# Antibody substitutions against ribosomal protein uS12m

The target is the crustacean small ribosomal subunit protein uS12m.

Target sequence: MHKTGPVKKDRNRREPFDGKPQMKGVVLKTLIKKPKKPNSANRKCVLVRLTNGREMIAYVPGEGHNLQEHNIVLCEVHRLRDVPGVKIRCIRGKYDLGHVIKK

Starting antibody Fv, numbered sequentially along each chain: VH: EVQLQQPGPVLVKPGASVRMSCKASGYTFTDSNINWVKQSHGKSLEWIGIIVPFASKTKYNQKFKGKATLTVDTSSSTAYMELNSLTSEDSAVYYCTRTFSSEYGAGALLYWGQGTSVTVSS VL: DVVLTQTPLSLPVNIGDQASISCKSTKSLQGPYGPTNLDWYLQKPGQSPQLLIYLISNRASGVPDRFSGSGSGTDFTLKISRVEAEDLGVYYCFQRNYDPTFGSGTKLEIK

The two are predicted to dock like this:
């Protein structure tokens, strides 16, 4: 009756990048996502199309960004547990996403 | 050194098509985007469109939809623009330009080709 | 579409003068998620445009500190503190908050 052995639920997170630790993508649009918890700051995100053709919502860490449609980003697997549907994040200082600007 | 090499002037007849190249060197071609810009004689600059090389994803200025077609050949690090159904209003210099990625982000047009002059004459 | 209107269209100066060029946008360039994407270019005679200023006030590499940019919302300014001969040409503002558009141009020329 059992169809599989132990299921590795973590495998769903690795699938977005086909086993790679990071993947380049193009920004399709910018988004704001609201966390589950009240009084938490909104999360700045982007919808990206990865080099493998998958479309995912990526978190943009830190304050502020200048990303727009057609910008290129590098993404890594990072589940944002308090925001449903956000399982990857952008890496700052790579391609078109600059470092956080202070002051 | 980053370079975007464009061909020299071309003379074409009305109603024809022209395809011009933009050969990139000095960087990884798929890591940044190529824009195309038109400059008519005695007139301001007009953004035509952008192409993301690794995705062949394009966006066009509405004015140039149906007029211009942007493509890339990643194996040769070359972007192309084709203009169809040429009229005298298409006579201009056409630039390709690469977006600039700084520590503050991207999108500025830092690296420009020398431009291709297109003259449409009967 | 966003129209960028520059004033003046022609700006005759003497070498050493201060110059100021205005760029006005028909839409606010204040985005909800990011910075104002307003750049300045110089096109010298017979050359391709070259980037001077990006993101309102950041000088591109190699651009002298006599060039400065400022502004917000719909109103932006490029200033040259002391004009030199190599500064002559046509100046364009450029916005990329929306579908990108160039300004009308300002020709800086010697009196």

All structures and binding outcomes here are computational predictions, not laboratory measurements.

Candidate 1. Heavy-chain F54→R with A106→P underperforms the starting design by a wide margin in silico. F54 in CDR-H2 lies across target K24, G25, V26, T51 and I72, and A106 rests against target D96. The variant cannot be placed reliably. Arginine plausibly suits this largely nonpolar patch poorly, though proline may also distort CDR-H3.

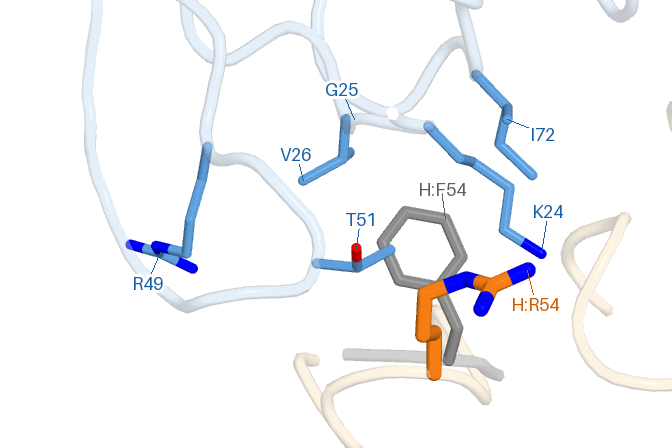
Heavy-chain F54→R laid onto the earlier pose near target K24, V26 and I72, with the old side chain gray, the new orange and target residues blue. In every panel, a dashed line is a polar contact in that particular model; the discussion ignores those that don't recur across predictions.

Candidate 2. Heavy-chain T30→Q with V52→S also underperforms badly in silico. T30 hydrogen-bonds to target K24, which glutamine only grazes. V52 nestles among target V26, H70 and I72, whereas the smaller, polar serine merely brushes V26 and H70. Either loss could be responsible.

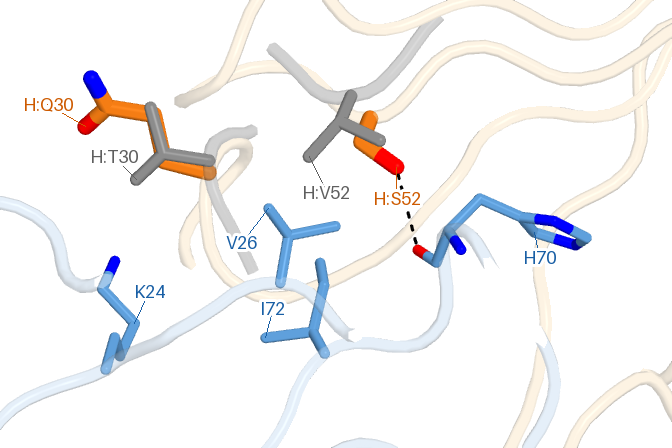
Heavy-chain T30→Q and V52→S with target K24, V26, H70 and I72.

Candidate 3. Light-chain Y33→E performs on a par with the starting design in silico and is not kept. The CDR-L1 tyrosine leans on target T30, I32 and H65, while glutamate forms a salt bridge with target K44. The charge pair seems to offset the lost aromatic packing.

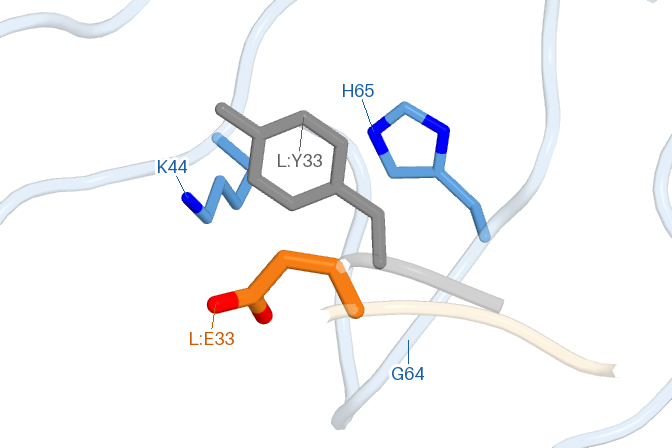
Light-chain Y33→E near target K44 and H65, with the old binder laid onto the new pose.

Candidate 4. Heavy-chain G107→N outperforms the starting design in silico and becomes the best design so far. The CDR-H3 glycine has no lasting contact, but asparagine hydrogen-bonds to target N71 and D96 and settles against D96, which heavy-chain A106 releases. An amide both donates and accepts hydrogen bonds, which probably suits this polar pair.

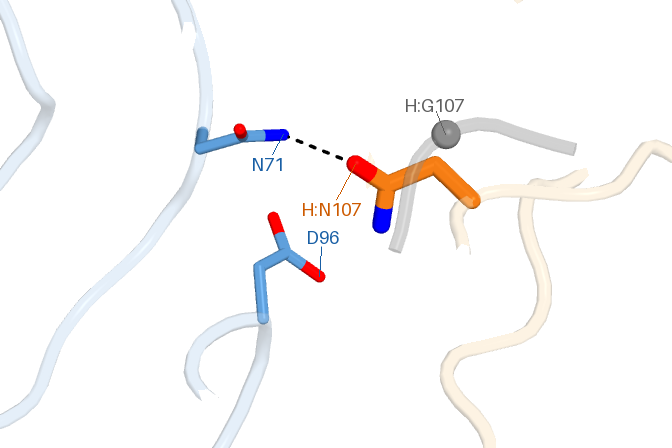
Heavy-chain G107→N with target N71 and D96.

Candidate 5. With heavy-chain N33→I, the design underperforms the best design so far severely in silico. The CDR-H1 asparagine touches target I72 and hydrogen-bonds to the backbone of H70. Isoleucine keeps only the I72 contact, suggesting that nonpolar packing cannot replace the bond. The salt bridge from heavy-chain K59 to target E69 also disappears.

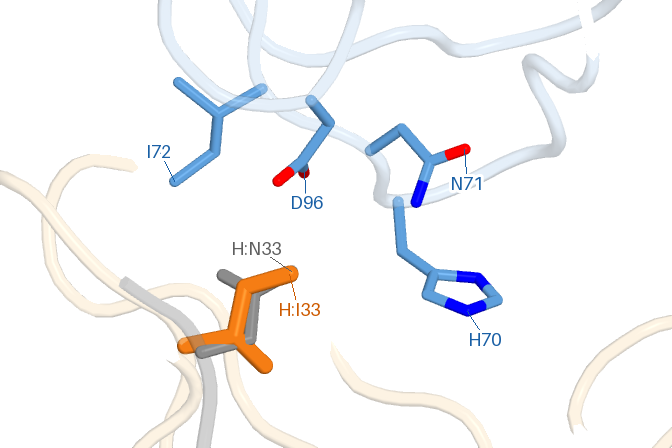
Heavy-chain N33→I with target H70, N71, I72 and D96.

Candidate 6. Light-chain Y98→H makes no appreciable difference in silico and is set aside. The CDR-L3 tyrosine only skims target Q68, and histidine has no regular partner. Neighboring light-chain N97 loses its backbone hydrogen bond to Q68 at no evident cost.

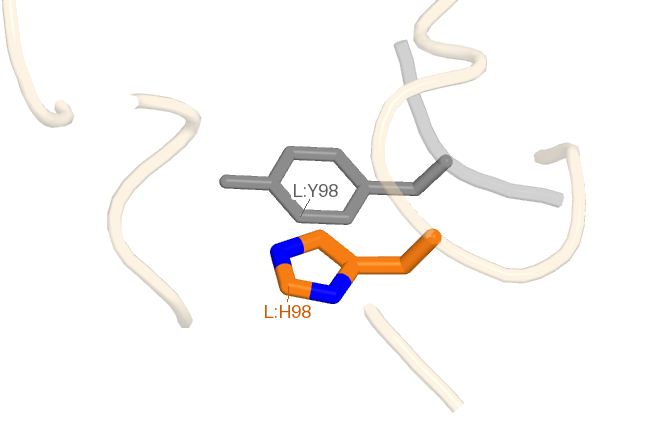
Light-chain Y98→H, with no target residue close enough to draw.

Candidate 7. Heavy-chain F54→A with Y104→F underperforms drastically in silico. No dependable bound arrangement emerges. Alanine is too small to cover the target patch around V26 and I72, whereas phenylalanine retains the ring that Y104 sets against target I101. F54→A is therefore the likelier cause, although it is not tested alone.

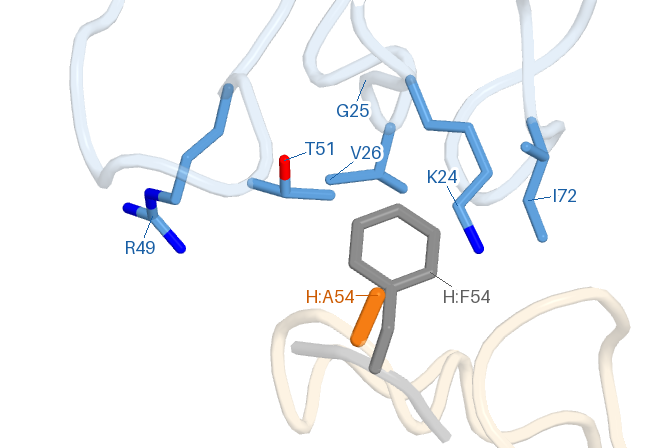
Heavy-chain F54→A with target K24, G25, V26, T51 and I72.

Candidate 8. Heavy-chain D31→E with S101→T underperforms in silico. D31 forms a salt bridge with target K24 and lies against Y95, but the longer glutamate loses the bridge and only grazes Y95 and I72. Threonine preserves the serine's hydrogen bond to target D96 and adds packing there. The heavy-chain K59 salt bridge also goes, and neither substitution is isolated.

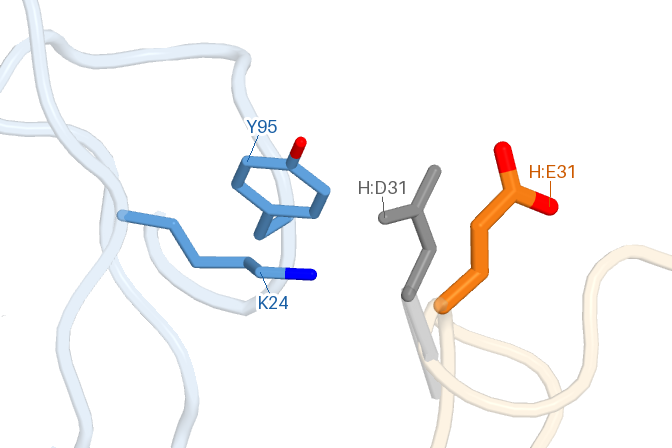
Heavy-chain D31→E with target K24 and Y95.

Candidate 9. Combining heavy-chain N107→R with light-chain L55→Q yields a design that underperforms in silico. Arginine keeps the hydrogen bond to target N71 but loses the one to D96, and glutamine gives up a faint contact with target N66. Light-chain Y33 and P35 also lose interactions with target H65 and N66, so the cost may be spread across both chains.

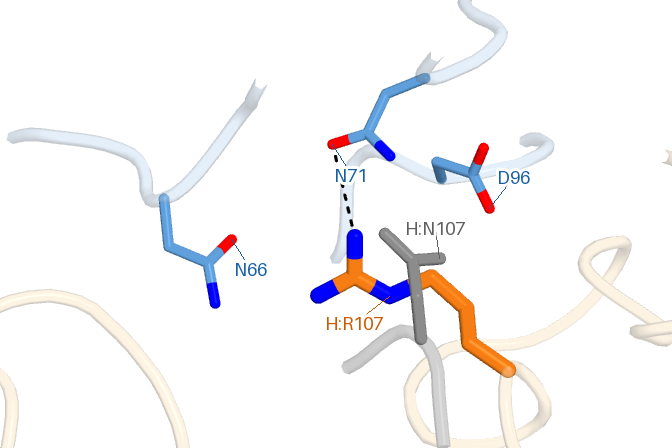
Heavy-chain N107→R with target N66, N71 and D96.

Candidate 10. Heavy-chain D31→M with S101→L underperforms heavily in silico. Methionine cannot form the salt bridge to target K24, and leucine trades the hydrogen bond to target D96 for contact with Y95. Heavy-chain E103 and Y104 also let go of target H99 and I101. Leaving two charged target residues without these polar partners is a plausible cause.

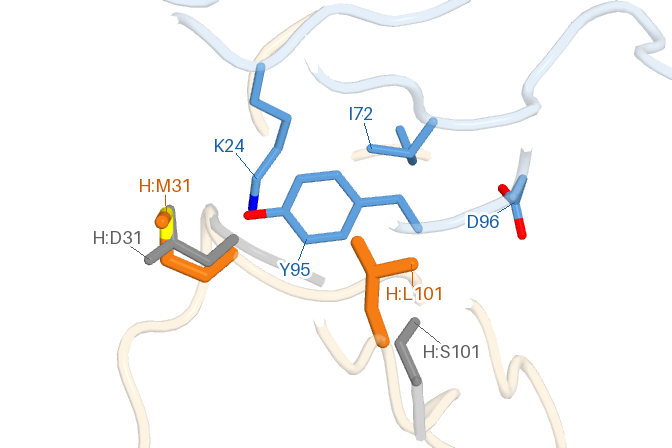
Heavy-chain D31→M and S101→L near target K24, Y95 and D96, with the old binder laid onto the new pose.

Candidate 11. Heavy-chain G105→T with N107→R underperforms in silico. Threonine loses the glycine's glancing contact with target D96 and G98. Arginine hydrogen-bonds to target N66, N71 and the backbone of D96, reaching further than asparagine, so the contacts do not explain the decline. Confining a long, flexible side chain or removing a loop glycine may carry a cost.

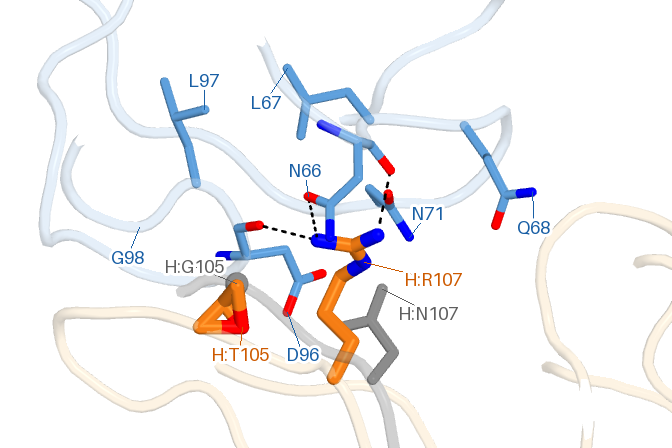
Heavy-chain G105→T and N107→R with target N66, N71, D96 and G98.

Candidate 12. Light-chain Q30→S matches the best design so far in silico and is not adopted. Neither side chain engages the target consistently. Elsewhere, heavy-chain N107 gains a hydrogen bond to the backbone of target N66, while light-chain contacts with target H65 and Q68 lapse.

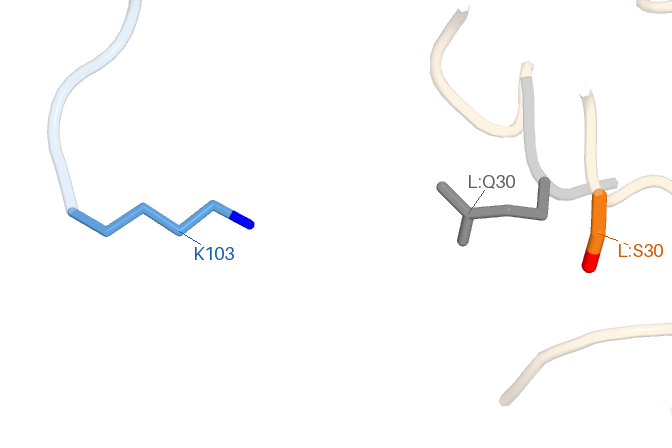
Light-chain Q30→S with target K103.

Candidate 13. Paired with heavy-chain S101→H, heavy-chain D31→E again underperforms in silico. This time glutamate keeps the salt bridge to target K24 and adds a hydrogen bond to Y95. Histidine retains the bond to target D96 and also engages Y95. Only the heavy-chain K59 salt bridge is lost, so the contacts offer little explanation, though the larger side chains may fit less comfortably.

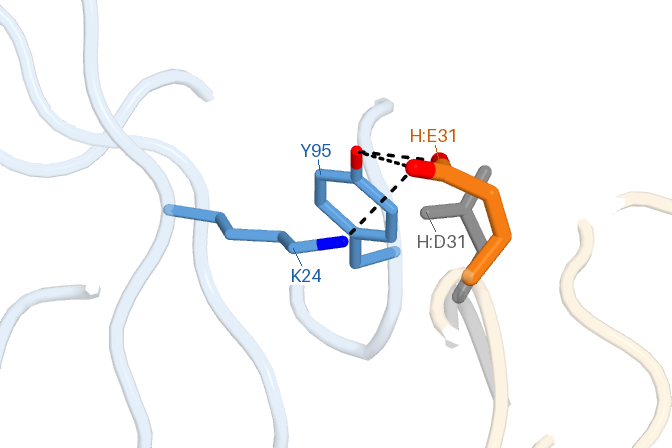
Heavy-chain D31→E with target K24 and Y95.

Candidate 14. Light-chain Y98→T leaves performance in silico about level and is dropped. Like histidine, threonine finds no steady partner, suggesting that the tyrosine's touch on target Q68 matters little. Heavy-chain CDR-H3 meanwhile exchanges contacts with target D96, H99 and I101 for others with G93 and Y95.

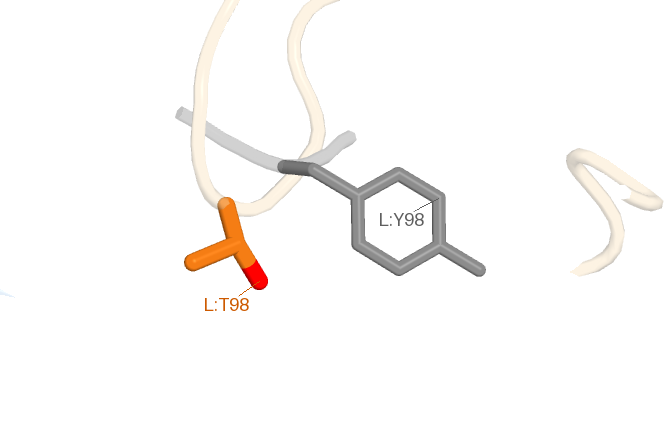
Light-chain Y98→T, with no target residue within drawing range.

Candidate 15. Heavy-chain N33→D underperforms sharply in silico. Aspartate has nearly the shape of asparagine and still touches target I72, but it loses the hydrogen bond to the H70 backbone and puts a negative charge near target D96. Repulsion may contribute, yet the loss shared with isoleucine points to the amide's hydrogen-bond donor as the key feature.

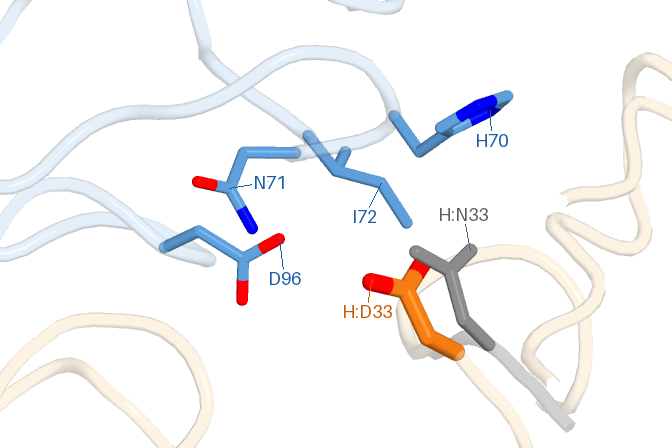
Heavy-chain N33→D with target H70, N71, I72 and D96.

Candidate 16. Heavy-chain E103→Y with Y104→F holds even in silico and is not retained. Position 103 bonds to target H99 backbone to backbone, so the link survives the exchange, and tyrosine adds packing against H99. Phenylalanine still meets target I101, suggesting that the Y104 hydroxyl is dispensable.

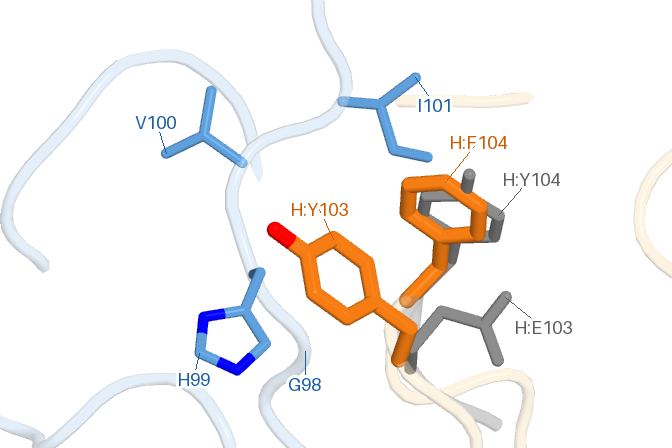
Heavy-chain E103→Y and Y104→F with target G98, H99, V100 and I101.

Candidate 17. Heavy-chain S32→H with light-chain N97→Q outperforms the best design so far in silico, and both are kept. Histidine, like serine, only skirts target I72, and glutamine keeps the same backbone hydrogen bond to target Q68. These contacts do not account for the gain, and neither substitution can be credited alone.

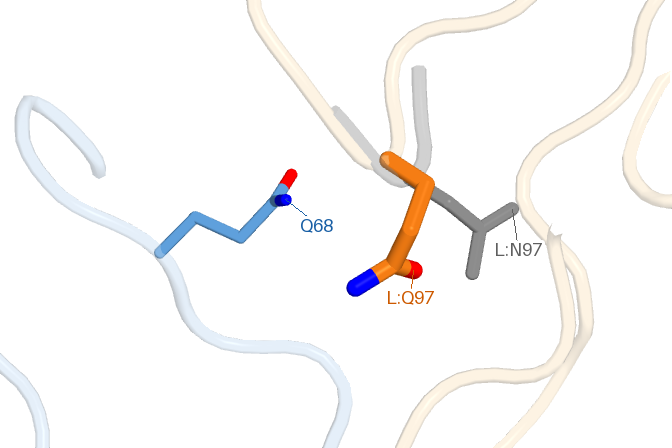
Light-chain N97→Q with target Q68.

The best design overall carries heavy-chain S32→H and G107→N with light-chain N97→Q. It far outperforms the starting design in silico, and its interface is predicted with confidence.

Final sequence: VH: EVQLQQPGPVLVKPGASVRMSCKASGYTFTDHNINWVKQSHGKSLEWIGIIVPFASKTKYNQKFKGKATLTVDTSSSTAYMELNSLTSEDSAVYYCTRTFSSEYGANALLYWGQGTSVTVSS VL: DVVLTQTPLSLPVNIGDQASISCKSTKSLQGPYGPTNLDWYLQKPGQSPQLLIYLISNRASGVPDRFSGSGSGTDFTLKISRVEAEDLGVYYCFQRQYDPTFGSGTKLEIK

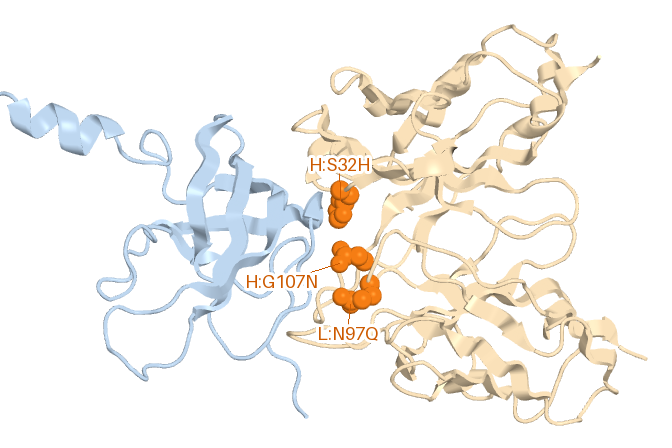
The whole final complex, with the target pale blue, the binder pale orange and side chains that differ from the start as orange spheres.

The predictions favor a heavy chain that covers the target's strand surface at V26, H70 and I72 with an aromatic ring at position 54 and a nonpolar side chain at 52. The clearest single requirement is heavy-chain N33, whose amide bonds to the target H70 backbone. Short polar residues are favored nearby, with heavy-chain T30 and D31 facing target K24, and heavy-chain S101 facing target Y95 and D96, although these positions are only varied in paired substitutions. Asparagine is preferred to glycine at heavy-chain 107, even though its bonds to target N71 and D96 are not evident in the final model.

The light chain meets the target around H65, N66 and Q68, partly through backbone bonds, and tolerates the changes tried at its positions 30, 33 and 98. The predictions argue against isoleucine or aspartate at heavy-chain 33. With less certainty about the individual cause, they also disfavor small or charged residues at heavy-chain 54, serine at 52, enlarging 31 and 101 together, and arginine at 107. Additional contacts alone do not ensure better predicted binding.